Researcher: The target is the delta subunit of ATP synthase from Bacillota. Its sequence is MTQAARVYGESMYELALSEGLSGEILEEMKVIRRLFQENPDYVHLLSESSIPGNERIDLIETAFGKQAERYLVNFIKLLCEKNLLREFGGCCDEYLRRYNQDNGIAEATATSAVPLTEAQAEALKQKLEKLSGKKISLSLKTNPSLLGGVRVELEGKELDGTVKGRLDGLSRKLDSLTL

The starting minibinder is METPEERLARAAKRAIRTGDDEDPEHLAAYLARRKKNGYAEENPEAFEAIKEEVYRAMEARGGVDEEEYRALL

Where do they meet?

Modeller: On target helices spanning roughly Q3 to E19 and Y71 to L84, plus I57. The site mixes hydrophobic residues such as V7, Y8, M12, F75 and L78 with charged ones such as E19, E81 and K82. All structures and binding effects here are computed predictions rather than measurements.

Researcher: Binder loop residue N43 rests against target E19. Does the N43D mutant bind less well than the start?

Modeller: No, it is predicted to bind about as well, so the start remains the parent, our best design so far. The pose shifts and the aspartate has no lasting contact, suggesting the old one matters little.

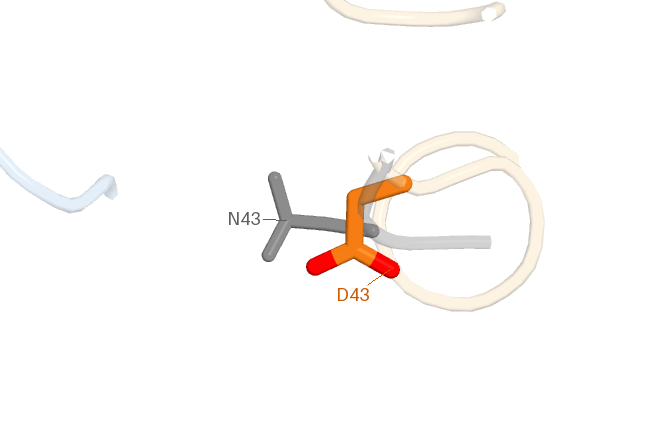
N43D, with the old binder laid onto the new pose, the old side chain gray and the new orange; target residues, blue in close-ups, are too distant to draw. Each close-up shows one of several predicted models, with close polar atoms joined by dashes; the text follows the consensus of the predictions, so the two can differ.

Researcher: H26, on binder helix 2, has no stable target contact. If built, would H26Y beat the parent?

Modeller: Most likely, yes, by a large predicted margin, and it becomes the parent. In a shifted pose, the tyrosine lies against target Y8, L78 and K82 and hydrogen-bonds to Y8. Its longer reach probably engages surface that histidine misses.

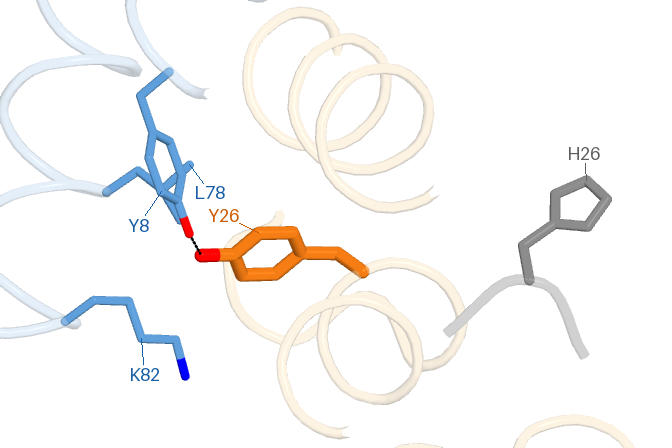
H26Y with target Y8, L78 and K82, the old binder laid onto the new pose.

Researcher: R17, on binder helix 1, touches target L15 and Y71, hydrogen-bonds to S18 and forms a salt bridge with E19. Would R17Y leave binding unaffected?

Modeller: No, predicted binding drops sharply, and no reliable pose emerges. A rigid, neutral ring probably cannot replace arginine's flexible stem and charged tip.

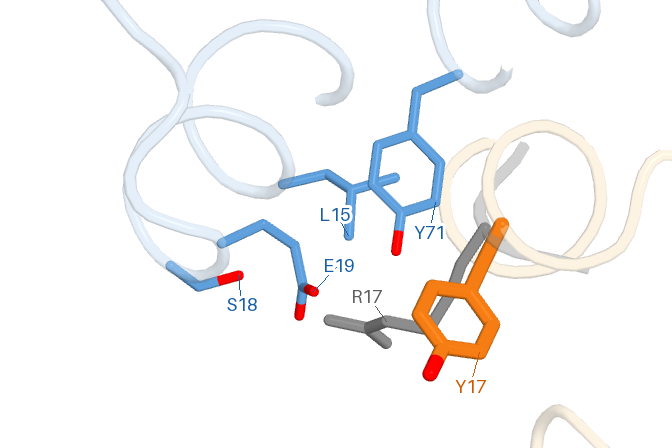
R17Y with target L15, S18, E19 and Y71.

Researcher: Binder loop residue D21 sits near target E81, another negative charge. Does D21L bind less well?

Modeller: No, it is predicted to bind better, and is carried forward. Leucine nestles against target I57, K77 and L78, probably replacing repulsion with hydrophobic contact.

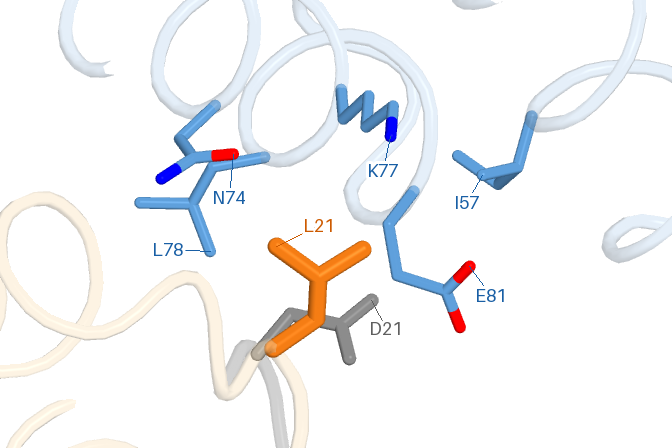
D21L with target I57, K77, L78 and E81.

Researcher: Take E5D, I16Y, G19N and Y30H together. On binder helix 1, E5 hydrogen-bonds to target Q3 and touches V7, while I16 sits among target M12, L15, Y71, F75 and L78, with a backbone hydrogen bond to N74. Binder loop residue G19 grazes target N74, and helix 2's Y30 meets target K82. Would this mutant beat the parent?

Modeller: Probably not; it is predicted to fall far short. The new tyrosine hydrogen-bonds to target S11 but loses Y71, while the other three keep their partners. Crowding at position 16 is plausible, but no single substitution can be blamed.

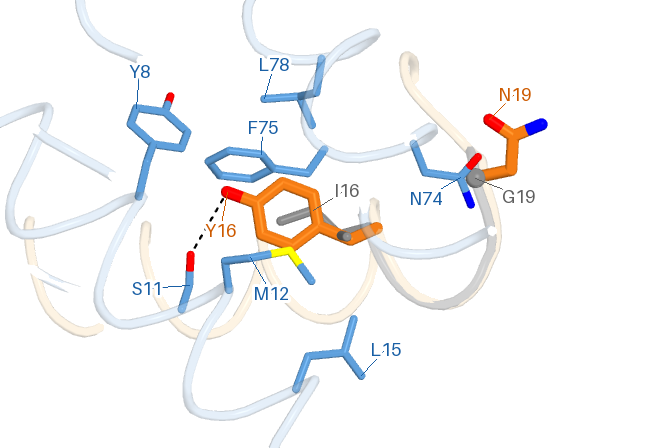
I16Y and G19N with target S11, M12, L15, N74, F75 and L78.

Researcher: Is it true that E5F, replacing the glutamate beside target Q3 and V7, leaves binding unaffected?

Modeller: No, computed binding falls steeply. The ring touches target R6 and V7, but the hydrogen bond to Q3 is gone. This edge may prefer a polar side chain.

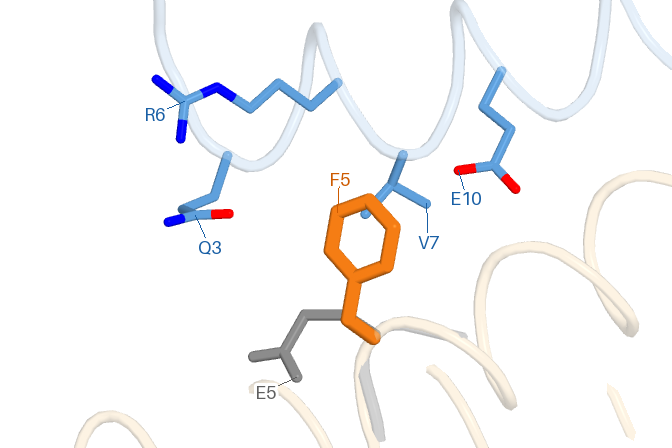
E5F with target Q3, R6, V7 and E10.

Researcher: Binder I16 occupies the hydrophobic patch around target F75. Does I16L bind less well?

Modeller: No, about as well in the predictions, and the parent stays. Leucine keeps target N74, F75 and L78, trading M12, L15 and Y71 for S11. Similar size and hydrophobicity seem sufficient.

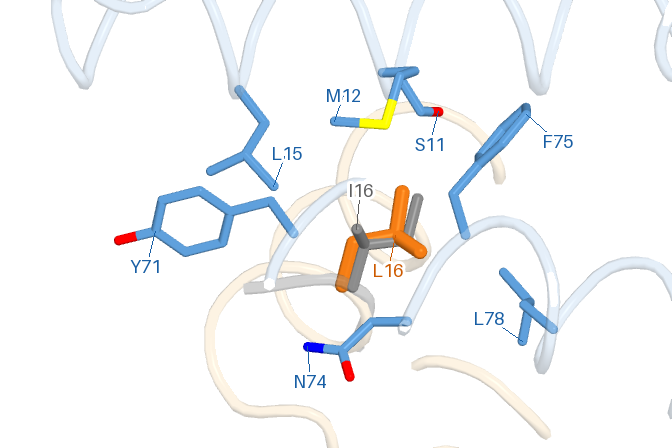
I16L with target S11, N74, F75 and L78.

Researcher: Binder Y26 touches target Y8, L78 and K82 and hydrogen-bonds to Y8. Would Y26F beat the parent?

Modeller: Probably not; modelled binding is far weaker. Phenylalanine touches the same residues without the hydrogen bond, which points to the hydroxyl's importance, although binder R17 and L21 also lose contacts.

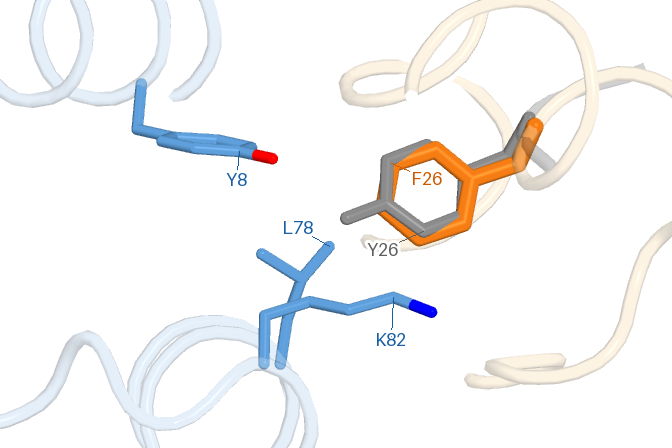
Y26F with target Y8, L78 and K82.

Researcher: L8, on binder helix 1, leans on target V7 and Y8. Would L8T leave binding unchanged?

Modeller: No, a large drop is predicted. Threonine keeps both neighbours, but the pose shifts, and hydrogen bonds from binder A9 and R17 to target S11 and S18 disappear. The smaller, more polar residue probably seats the helix less well.

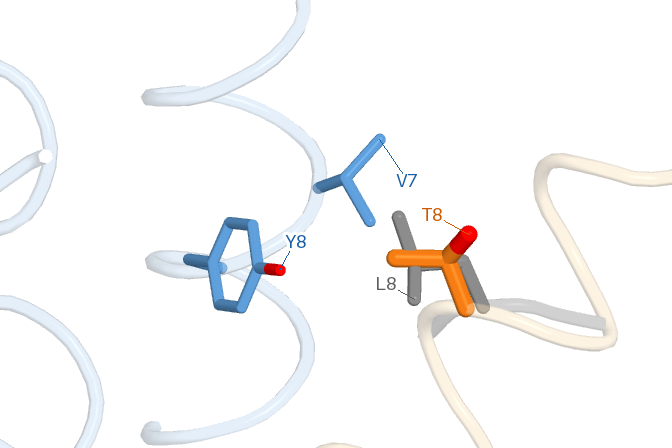
L8T with target V7 and Y8.

Researcher: I50, on binder helix 3, makes no lasting target contact. Does I50L bind less well?

Modeller: No, predicted binding improves, and this becomes the parent. Leucine has no stable target contact either, so the interface does not explain the gain.

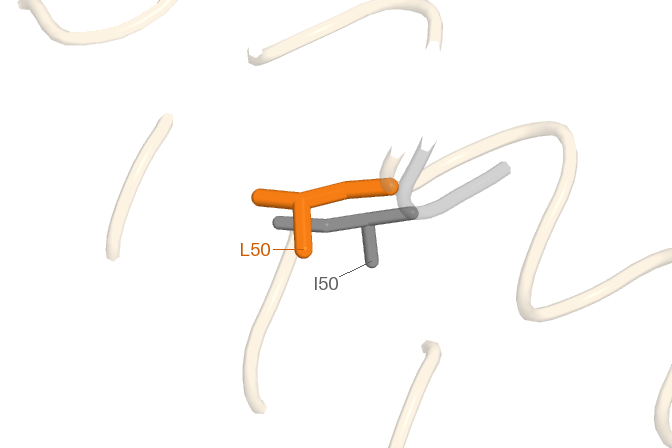
I50L, with no target residue near enough to draw.

Researcher: Would I16R, replacing the isoleucine among target M12, F75 and L78, beat this parent?

Modeller: Probably not; it is predicted to be far worse, with no dependable pose. Burying a charge among those hydrophobic side chains is likely costly.

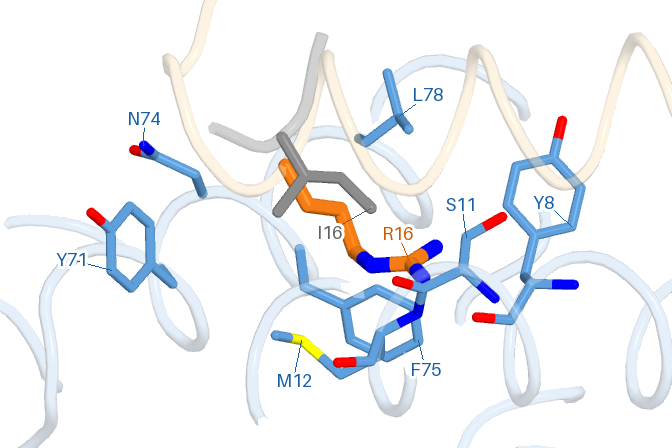
I16R laid onto the earlier design's pose, with target M12, Y71, F75 and L78.

Researcher: And would I16M, in that same patch, leave binding unaffected?

Modeller: Yes, essentially, according to the predictions, so isoleucine stays. Methionine touches target S11, M12 and F75 and preserves the backbone bond to N74. The patch seems to accept several nonpolar, nonaromatic shapes.

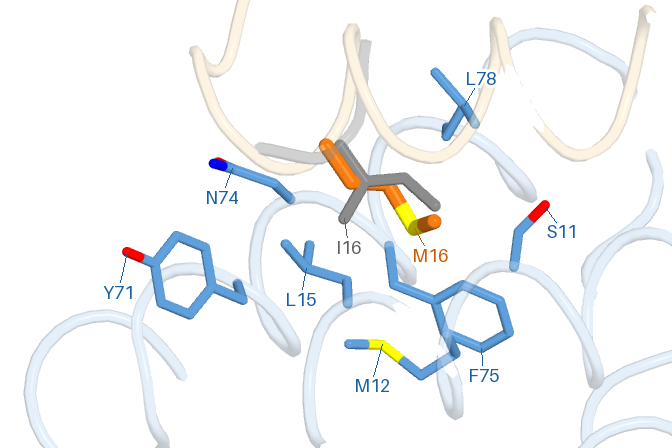
I16M with target S11, M12, N74 and F75.

Researcher: L27, on binder helix 2, only brushes target K82. Does L27Q bind less well?

Modeller: Yes, it is expected to, despite a new hydrogen bond to that lysine. The contacts leave this unexplained, though an exposed hydrogen bond often gains little because water competes for it.

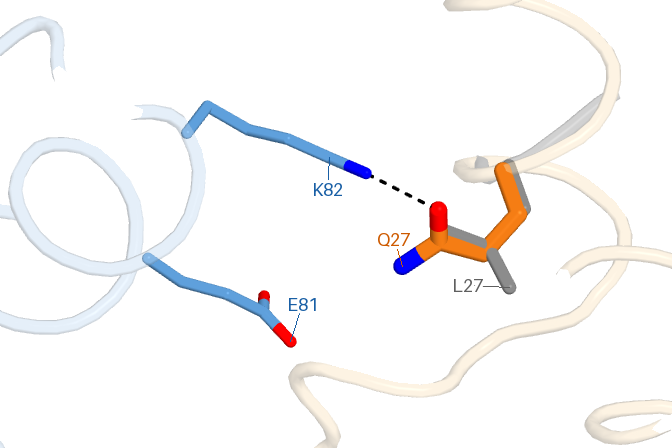
L27Q with target E81 and K82.

Researcher: F47, on binder helix 3, has no regular target partner. Would F47E beat the parent?

Modeller: Probably not; they are predicted to be about even, and the parent stays. Binder N37 gains a hydrogen bond to target Q3, but the glutamate itself finds no partner, which may be why it is tolerated.

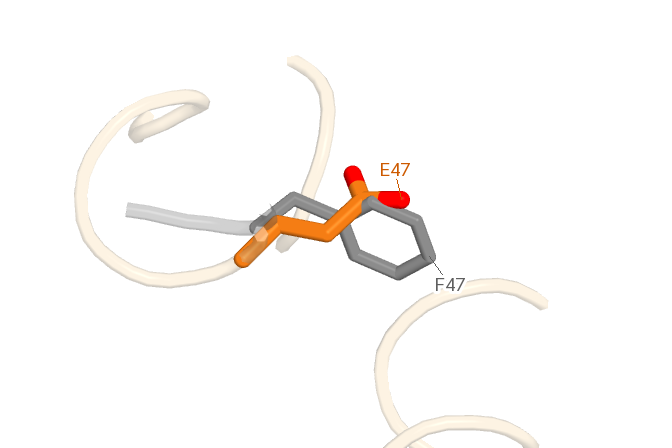
F47E, with no target residue near enough to draw.

Researcher: Consider A9F, Y26L, R33F and K36A. On binder helix 1, A9 has a backbone hydrogen bond to target S11. On helix 2, Y26 bonds to target Y8, R33 skims target Q3 and A4, and the binder's K36 has no stable contact. Is binding unaffected?

Modeller: No, predicted binding drops heavily. The pose shifts, binder positions 9 and 26 disengage, A36 finds no partner, and F33 meets target L167, outside the site. Added bulk at 9 or the lost tyrosine could be responsible, but neither is isolated here.

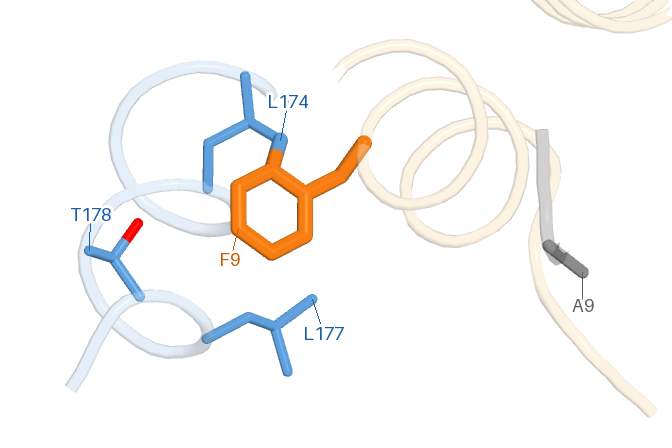
A9F with target L174, L177 and T178, the old binder laid onto the new pose.

Researcher: Now A9R, A12E, R17G and L27F. Binder A9 bonds to target S11, and its helix neighbour A12 touches target Y8. Binder R17 meets target L15, Y71 and E19, and binder L27 grazes target K82. Does this mutant bind less well?

Modeller: Yes, far less well in the predictions, with no trustworthy pose. Charges replacing close-fitting alanines, or glycine loosening the helix, might contribute, but the effects cannot be separated.

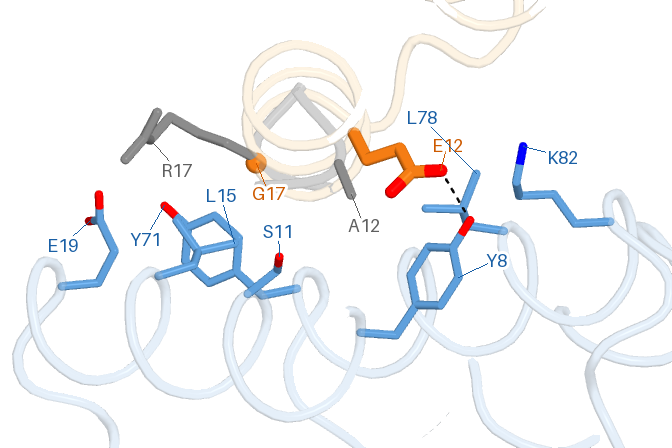
R17G and A12E with target Y8, L15, E19 and Y71.

Researcher: What about Y30L, R33F, E41I and Y69F? Binder Y30 touches target K82, and binder R33 skims target Q3 and A4. The binder's loop residue E41 and helix 4 residue Y69 have no lasting contacts. Would this beat the parent?

Modeller: Most likely, yes; predicted binding improves, and all four are kept. Binder L30 still meets target K82, binder F33 settles against target Q3, A4 and V7, and the other two remain unengaged. Binder R34 gains a hydrogen bond to target K82's backbone, while binder R17 loses its salt bridge. The ring's packing may help, but credit belongs to the set.

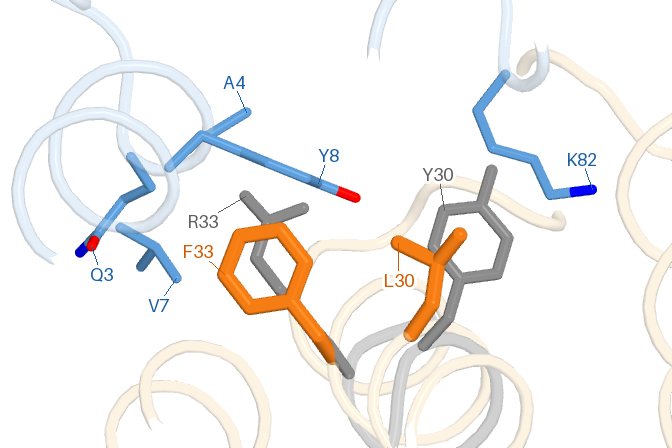
R33F and Y30L with target Q3, A4, V7, Y8 and K82.

Researcher: Which design ranks highest overall?

Modeller: The one carrying D21L, H26Y, Y30L, R33F, E41I, I50L and Y69F. It has a confidently modelled interface and is predicted to bind far better than the start. Its sequence is METPEERLARAAKRAIRTGDLEDPEYLAALLAFRKKNGYAIENPEAFEALKEEVYRAMEARGGVDEEEFRALL

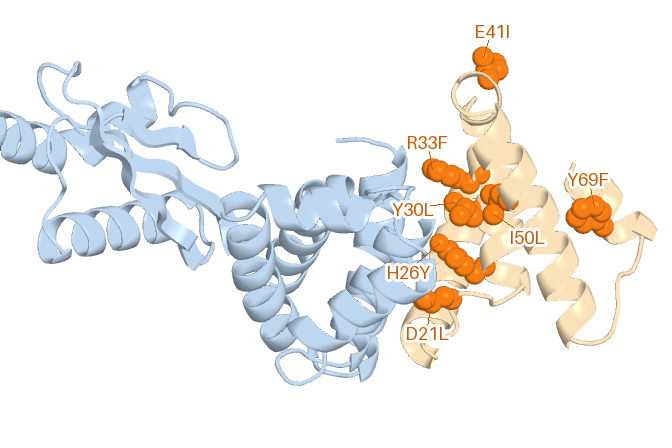
The whole final complex, target pale blue and binder pale orange, with side chains that differ from the start as orange spheres.

Researcher: What does this target want from a binder?

Modeller: On binder helix 1, the predictions favor leucine at 8 against target V7 and Y8, and isoleucine, leucine or methionine at 16 in the patch around target F75. They prefer glutamate at 5 and arginine at 17 to the aromatic replacements, although neither retains its polar bonds in the best design. Alanines at 9 and 12 look prudent, on evidence from combined substitutions only.

Beyond that helix, they favor leucine at binder position 21 against target I57, K77 and L78, and especially tyrosine at 26, hydrogen-bonded to target Y8. Binder L50 helps for unexplained reasons, while L30 and F33 are supported only as part of a set. The predictions argue against arginine at 16, threonine at 8, glutamine at 27, an acid at 21 beside target E81, and removing the hydroxyl at 26.